# Shaping an antibody against a plant autophagy protein

The target is an autophagy-related protein from Pentapetalae, a large group of flowering plants. The binder is an antibody Fv, made of paired heavy and light variable domains.

Target sequence: MGKATAKRFKEEFTLEQRVQESRDMIAKHPDRVPVVAERYKKSDLPDLDKKKFLVPRDMPVGQFIRTLSGRLGVDPGKAMFVFVGNTLPQISSTIESVYNSYKEEDGFLYMCYGTENTFGSL

Starting design: VH: EVQLVESGGGLVQPGGSLRLSCAASGFTLSSSQTHWVRQAPGKGLEWVARINTGTGETRYADSVKGRFTISADTSKNTAYLQMNSLRAEDTAVYYCAKTIGLIFSDGMDVWGQGTLVTVSS VL: DIQMTQSPSSLSASVGDRVTITCRASQDIDVNFSKYLAWYQQKPGKAPKLLIYWADTLESGVPSRFSGSGSGTDFTLTISSLQPEDFATYYCQQQAYFPYTFGQGTKVEIK

Predicted starting complex, target first:
């Protein structure tokens, strides 16, 4: 029996709701940016139960990935990859740098995670 | 001006039903999460129910699950709490409240004045 | 369910005193770099009023003598110099995990 998959974030909220929320959160918390991390559709990793983040601007991408990996229970030594658009961000970049380059029109940064090199082969 | 106004409270016998209304003005319900919180006489605050107007998803405290239903009518900018199979322990002032934001919601920044529900023989 | 335990249950203080109220969660409530802990003030016959959200963010229009701090399981509301209008009951609430529980309340009375 296949696992039920959680709704995608954009299916849960309208564009107008997402725009208003990101604008308000950035205004209220200027040291943070809104991020959504979702499972790559073809990955066998579990869905995050809490996929929405207000991430400190100065956090390195590598630290954010380690946080996700810990929450998902990914075995040490197994690579977990995070895509932004069709790009693997540099782990030394700050979340702010990635946000400024890749945020969508709704003001959110979307990340997609998986454990195999399917991102590179696609 | 942002307001929430409850109505529909009153005296009801055990086993009875009431429907509470929470009319919003100055904002749209779709911009936040709507909660019901109750306070029995002389007691503290107890969270009762929430509706996430983005998804329509509802959550309930165990004490009311199966008896109470939270809903919203966005065309009337009004939330509701349908209370069935009422018990003496449901006697309380019922507040509706909205959160700051919808997606990263915390803190209930706007509360109604409360409406008293008394469940007594 | 996450139990929220406030301390003390009540206190008596004078105008000008520094007042500290603590709130302890039965488990860690930090989620995704955010602390979903709010503080409310309630006066008799009135609805609660939000003071602090996200543990340490002051709500608009709330006097700066109110501040919040803490993380994980331990949180504090501080009133730096108690004013006559601050005599009320204070509640903490977590919204990290269903169900969204309140502390039992702390009554602050004038001495």
């Amino acid at each position: 029996m296949g696992k039920a998959t959680a709704k995608r974030f954009k299916e849960e909220f309208t564009l107008e709701q997402r725009v208003q929320e990101s604008r308000d959160m950035i205004a209220k918390h200027p040291d943070r940016v809104p991020v959504v991390a979702e499972r790559y559709k073809k990955s066998d990793l579990p869905d995050l139960d809490k996929k929405k983040f207000l991430v400190p601007r100065d956090m390195p991408v590598g630290q954010f990935i380690r946080t996700l990996s810990g929450r998902l229970g990914v075995d040490p030594g197994k690579a977990m990859f995070v895509f932004v658009g069709n790009t693997l961000p540099q782990i030394s970049s700050t979340i702010e740098s990635v946000y400024n380059s890749y945020k969508e029109e709704d003001g959110f940064l979307y990340m997609c995670y998986g454990t195999e090199n399917t991102f590179g082969s696609l | 001006e942002v307001q929430l106004v409850e109505s529909g409270g009153g005296l009801v016998q055990p086993g009875g039903s009431l429907r509470l209304s929470c009319a919003a003005s100055g904002f749209t319900l779709s911009s936040s999460q709507t909660h019901w919180v109750r306070q029995a006489p002389g007691k503290g605050l107890e969270w009762v129910a929430r509706i996430n107007t983005g998804t329509g998803e509802t959550r309930y405290a165990d004490s009311v699950k199966g008896r109470f239903t939270i809903s919203a009518d966005t065309s009337k900018n009004t939330a509701y709490l349908q209370m069935n199979s009422l018990r003496a322990e449901d006697t309380a002032v019922y507040y509706c409240a909205k959160t700051i934001g919808l997606i990263f919601s915390d803190g209930m920044d706007v509360w109604g004045q409360g409406t008293l529900v008394t469940v007594s023989s | 369910d996450i139990q929220m335990t406030q301390s003390p249950s009540s206190l008596s203080a004078s105008v000008g005193d520094r007042v500290t109220i603590t709130c302890r969660a039965s488990q860690d409530i930090d989620v995704n770099f955010s602390k979903y802990l709010a503080w409310y003030q309630q006066k008799p016959g009135k609805a609660p009023k939000l003071l602090i959200y996200w543990a340490d963010t002051l709500e608009s229009g709330v006097p700066s003598r109110f501040s919040g701090s803490g993380s994980g399981t331990d949180f504090t509301l501080t009133i730096s110099s108690l004013q006559p209008e601050d005599f009320a009951t204070y509640y903490c609430q977590q919204q990290a995990y269903f169900p969204y529980t309140f502390g039992q309340g702390t009554k602050v009375e004038i001495k």

Antibody residues carry the prefix H: or L:, and residues without a prefix are the target's. Numbering runs sequentially along each chain rather than following an antibody scheme.

The site centers on a strand running from Lys52 to Pro56. On one side lie Phe9, Phe13, Glu21, Met25 and Phe108, on the other Met59, Phe64 and Thr67, while Lys50 sits in the loop leading into the strand. All structures and binding effects here are computed predictions, with no laboratory measurement behind them. Each candidate is made from the best design so far and compared with it.

## The heavy loops and CDR-L1

With H:T58I, predicted affinity falls sharply. Neither threonine nor isoleucine at this CDR-H2 position keeps in contact with the target. Elsewhere, H:Thr55 gains Phe13, but L:Asn32 loses its packing against Lys52 and its hydrogen bond to Arg71, and L:Tyr97 leaves Lys50. The contacts do not explain how the edit reaches the light chain.

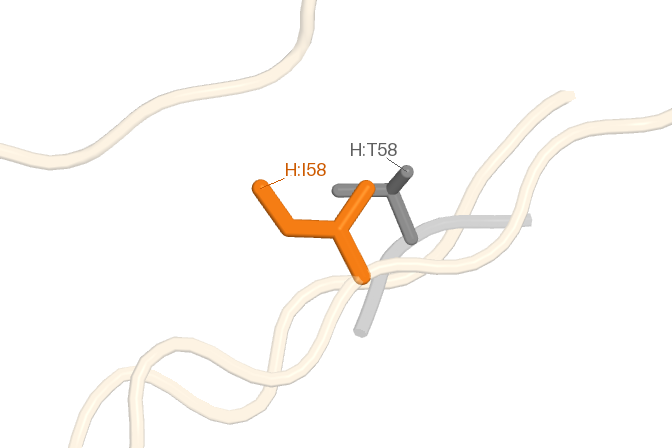
H:T58I, with no target residue near enough to draw; close-ups show the old side chain in gray, the new in orange and target residues in blue. Throughout, dashed lines are the polar contacts of just the one model drawn; some don't hold up in repeat predictions, and the text doesn't count them.

The edit H:I103V also sends predicted affinity steeply down. In CDR-H3, H:Ile103 nestles among Phe9, Phe13, Phe108, Arg18, Glu21 and Lys52, with backbone hydrogen bonds to Glu21 and Lys52. Valine is just one carbon smaller, yet this candidate cannot be placed reliably on the target. Its contacts are therefore unknown, though an underfilled pocket is a plausible cause.

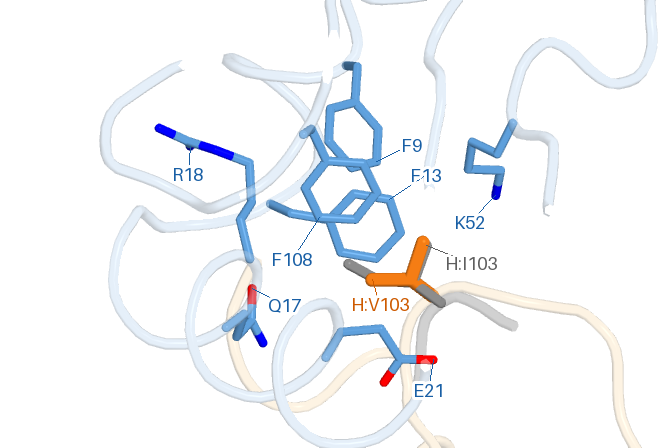
H:I103V among Phe9, Phe13, Arg18, Glu21, Lys52 and Phe108.

In CDR-L1, L:N32S lowers predicted affinity. The asparagine hydrogen-bonds to Arg71 and the backbone of Lys50 and Lys52, and rests against Lys52 and Phe53. Serine only grazes Met59 and Thr67, probably because its short hydroxyl side chain cannot bridge the same partners as an amide. New hydrogen bonds form elsewhere, but H:Asp106 also ends up near the like-charged Glu21. The starting design stays in place.

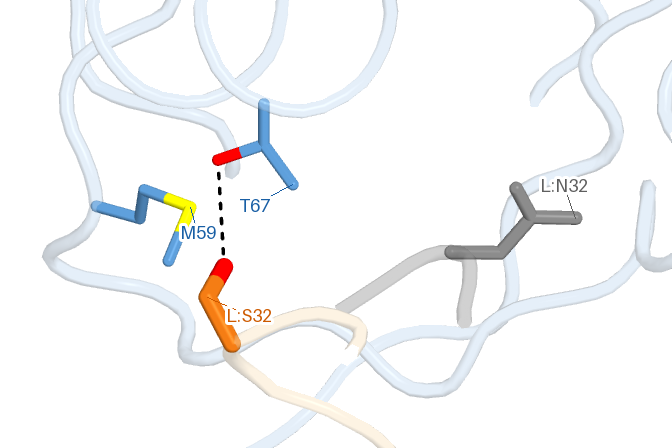
L:N32S near Met59 and Thr67, with the old binder overlaid on the new pose.

## Around Gln20 and Lys50

The next candidate combines H:S30T, H:S31N, H:S32Y and H:D106T, and predicted affinity rises. H:Thr30 keeps the backbone hydrogen bond to Gln17. Where the serines had no lasting contact, H:Asn31 now packs against and hydrogen-bonds to Gln20, and H:Tyr32 brushes it. H:Thr106, like the aspartate, has no steady partner, though removing a negative charge in the vicinity of Glu21 may help. The contributions cannot be separated, and all four edits carry forward.

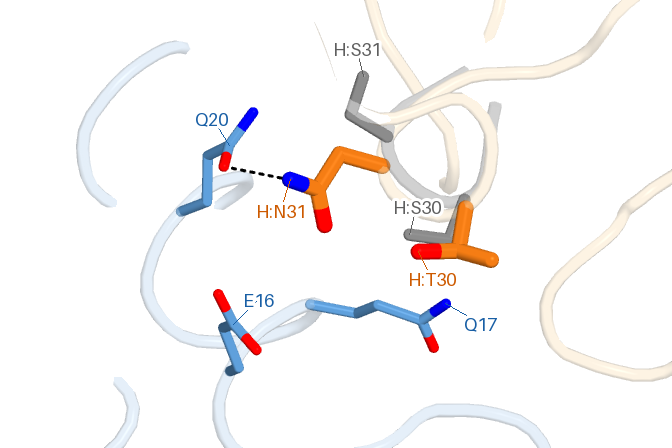
H:S30T and H:S31N beside Glu16, Gln17 and Gln20.

Adding H:S105D raises predicted affinity again. The serine had no stable contact, whereas aspartate forms a salt bridge with Lys50. L:Tyr36 and the backbone hydrogen bond of L:Gln95 also engage that lysine, while L:Val31 leaves it and L:Asn32 loses its bonds to the target backbone. The charge pairing appears to outweigh those losses, and the edit is kept.

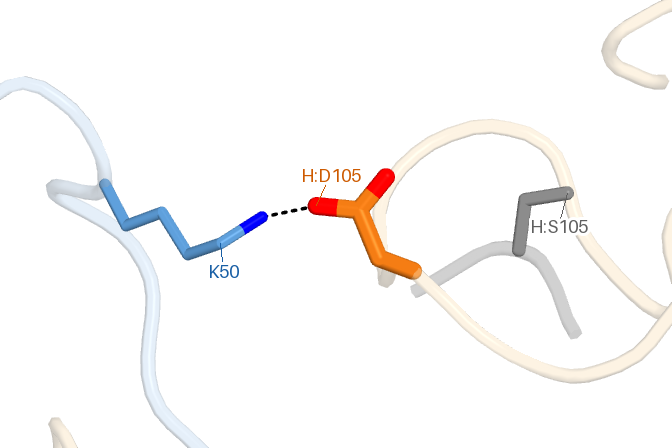
H:S105D next to Lys50.

## The light-chain face and CDR-H1

When H:T106I, L:F33G, L:Y53T and L:E59I arrive together, predicted affinity falls. L:Phe33 had been lying against Phe53, Val55, Met59, Phe64 and Thr67, a largely hydrophobic patch that glycine can only skim. L:Thr53 loses the tyrosine's packing and hydrogen bonds with Lys28 and His29, L:Ile59 gives up a salt bridge to Lys28, and H:Ile106 loses a faint touch on Met25. Several of these losses could matter, and the set is dropped.

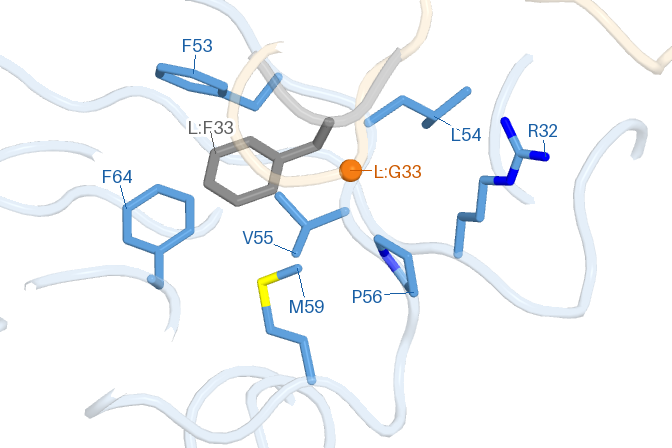
L:F33G with Arg32, Phe53, Val55, Met59 and Phe64.

H:L29I leaves predicted affinity about level. Neither isomer at this CDR-H1 position makes a lasting target contact, which fits a neutral swap. Leucine stays.

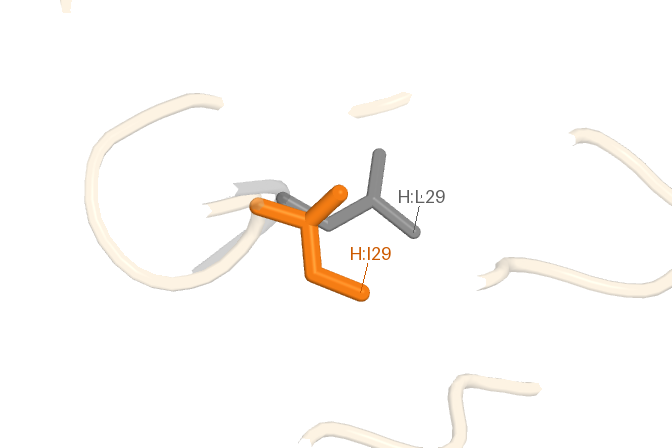
H:L29I, with no target residue within drawing range.

Predicted affinity drops with the combination H:T55I, L:F33M, L:Y36M and L:Y100E. L:Met33 covers much of the phenylalanine's patch but loses Val55 and the backbone hydrogen bond to Arg32. H:Ile55 keeps Glu12 and loses Phe13, and L:Met36 lacks the tyrosine's contact with Lys50. Salt bridges appear from L:Glu100 to Lys50, which L:Tyr100 only brushed, and from H:Arg59 to Asp49. They apparently do not make up for the losses, and none of the edits is retained.

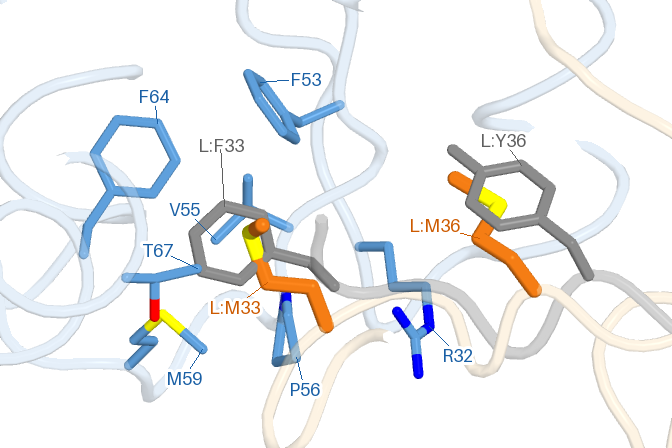
L:F33M and L:Y36M, shown with Arg32, Phe53, Val55, Met59, Phe64 and Thr67.

## Along the central strand

With L:S34I, predicted affinity rises. Serine had no steady partner here, while isoleucine settles against Leu54, a natural pairing of aliphatic side chains. L:Val31 returns to Lys50, and L:Asn32 regains its bonds to the backbone of Lys50 and Lys52, although H:Phe104 gives up Leu54 and L:Gln95 its bond to Lys50. The new packing may help seat CDR-L1 along the strand. This becomes the best design so far.

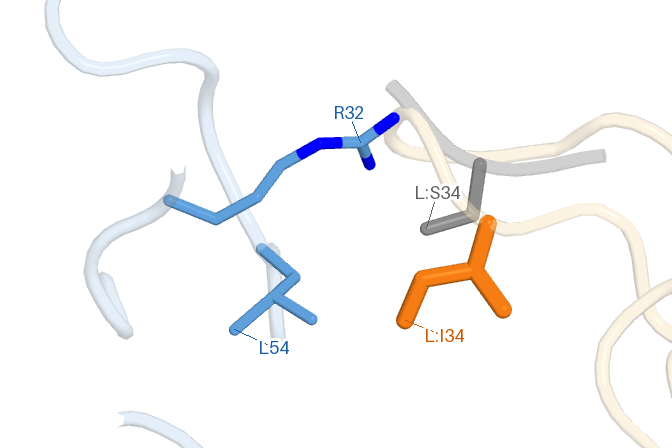
L:S34I beside Arg32 and Leu54.

L:Y36D brings predicted affinity down. The tyrosine's packing against Lys50 gives way to a salt bridge, and L:Gln95 regains its bond there, but L:Tyr97 and L:Asn32 lose their holds on that residue. With H:Asp105 already paired to the lysine, another acid may offer less than a ring lying against its long side chain. Tyrosine is retained.

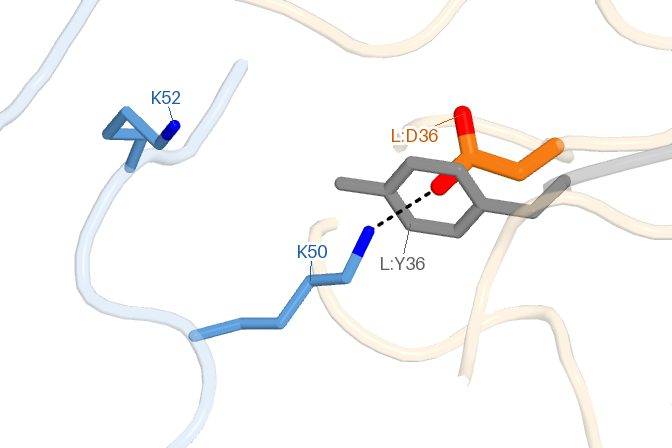
L:Y36D with Lys50 and Lys52.

After L:F33Y, predicted affinity is essentially unchanged. Tyrosine preserves the phenylalanine's contacts and adds a hydrogen bond to Thr67, while the salt bridge from H:Asp105 to Lys50 disappears. The patch seems to accept either ring, and the design keeps phenylalanine.

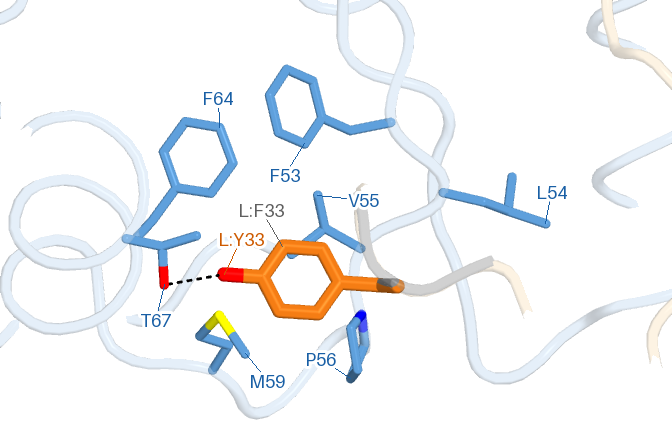
L:F33Y against Phe53, Val55, Pro56, Met59, Phe64 and Thr67.

For the candidate carrying H:G54E, H:L102R, H:F104K and L:F33M, predicted affinity falls. H:Phe104 had been surrounded by Glu21, Met25, Pro34, Lys52, Phe53 and Phe108. Lysine instead pairs with Glu21 and Asp24, leaving the hydrophobic residues behind. H:Arg102 keeps Phe13 and bonds to the backbone of Glu12, but loses Gln17 and Glu21. L:Met33 loses Phe53, Pro56 and Thr67, while H:Glu54 gains a salt bridge to Lys7. Charge pairs again seem a poor trade for packing, although no single edit can be blamed. All are discarded.

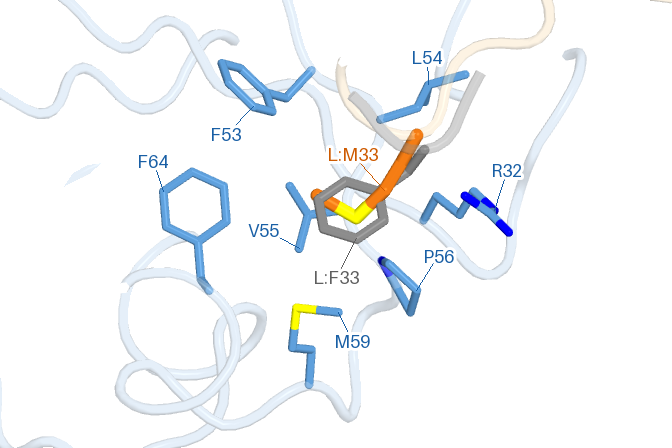
L:F33M with Arg32, Phe53, Val55, Pro56, Met59 and Phe64.

## CDR-L2 and its neighboring loops

L:T57W makes no clear difference to predicted affinity. Threonine and tryptophan both lean on His29, and the much larger ring finds no additional partner. The edit is not taken up.

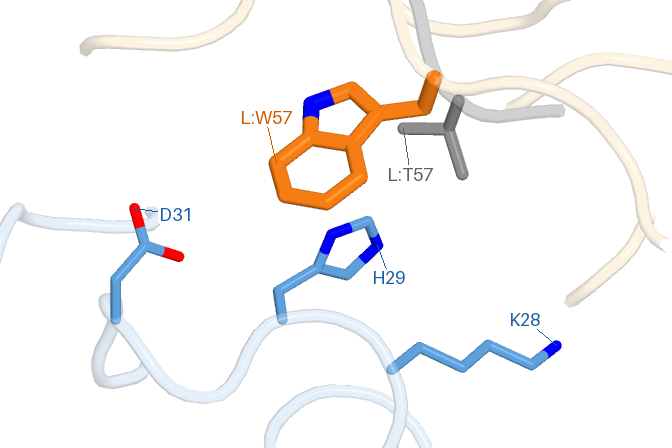
L:T57W near Lys28, His29 and Asp31.

With L:W54L, predicted affinity also holds steady. Tryptophan touches Met25, His29 and Leu54, whereas leucine reaches only His29. L:Ile34 picks up Phe53, but H:Phe104 loses Pro34 and Phe53, and H:Asp105 loses its salt bridge. The contacts do not make clear why this costs so little. Tryptophan remains.

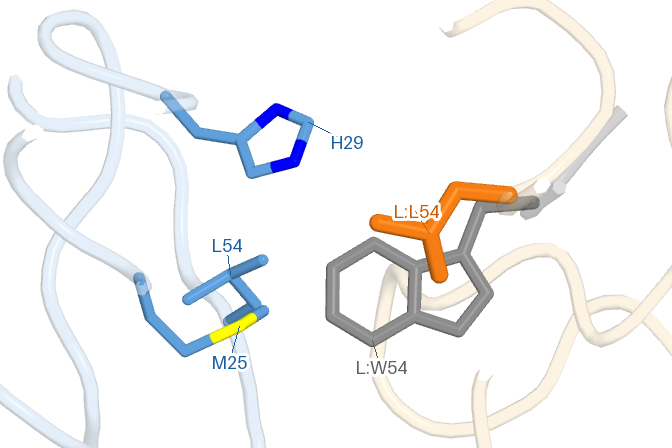
L:W54L beside Met25, His29 and Leu54.

Together, H:L102K, L:N32D, L:F33P and L:L58V cause a large fall in predicted affinity. L:Asp32 loses the asparagine's hydrogen bonds, as expected for a carboxylate that cannot donate them to backbone carbonyls. L:Pro33 keeps Arg32, Phe53 and Pro56 but no longer reaches Val55, Met59, Phe64 or Thr67. H:Lys102 trades packing against Phe13 and Gln17 for Gln20, Glu21 and a salt bridge to Asp24, and L:Val58 loses a glancing contact with Lys28. The CDR-L1 changes are plausible causes, though they are not isolated here, and the candidate is set aside.

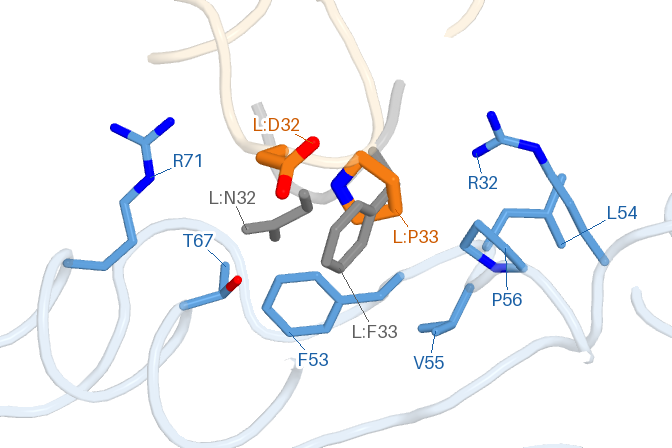
L:F33P and L:N32D with Arg32, Phe53, Val55, Pro56, Thr67 and Arg71.

## The whole interface

The best design overall carries H:S30T, H:S31N, H:S32Y, H:S105D, H:D106T and L:S34I. Its predicted affinity is far above that of the starting design, and its interface is modelled with confidence.

Final design: VH: EVQLVESGGGLVQPGGSLRLSCAASGFTLTNYQTHWVRQAPGKGLEWVARINTGTGETRYADSVKGRFTISADTSKNTAYLQMNSLRAEDTAVYYCAKTIGLIFDTGMDVWGQGTLVTVSS VL: DIQMTQSPSSLSASVGDRVTITCRASQDIDVNFIKYLAWYQQKPGKAPKLLIYWADTLESGVPSRFSGSGSGTDFTLTISSLQPEDFATYYCQQQAYFPYTFGQGTKVEIK

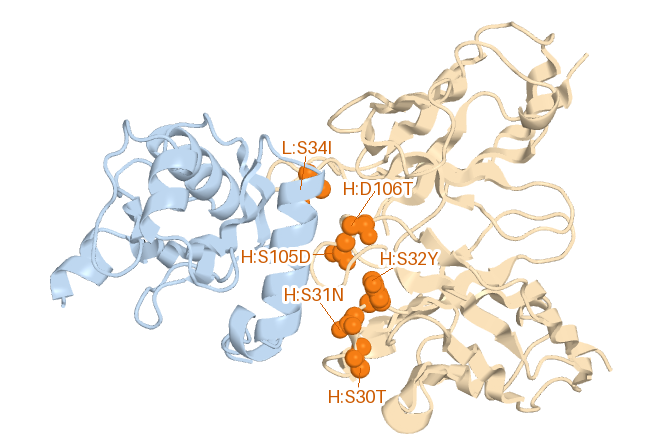
The final complex, with the target in pale blue, the binder in pale orange and side chains that differ from the start as orange spheres.

The predictions favor hydrophobic anchors on both sides of the central strand. On one side, H:Ile103 sits against Phe9 and Phe13, flanked by H:Leu102 and by H:Phe104, whose ring reaches Met25 and Phe108. On the other, phenylalanine or tyrosine at L:33 covers the patch around Val55 and Phe64. The case for isoleucine at H:103 rests on a single edit, while the unfavorable replacements at H:102, H:104 and L:33 all come in combinations.

Around those anchors, the predictions favor asparagine at L:32 to bond with the target backbone, isoleucine at L:34 against Leu54, and an acid at H:105 with tyrosine at L:36 beside Lys50. Positions L:54 and L:57, near His29, look more forgiving of changes in size.

They argue against shortening H:Ile103 or L:Asn32, removing the aromatic anchors, and giving up packing to gain a salt bridge. Even a position with no target contact deserves care, since isoleucine at H:58 carries a large predicted cost.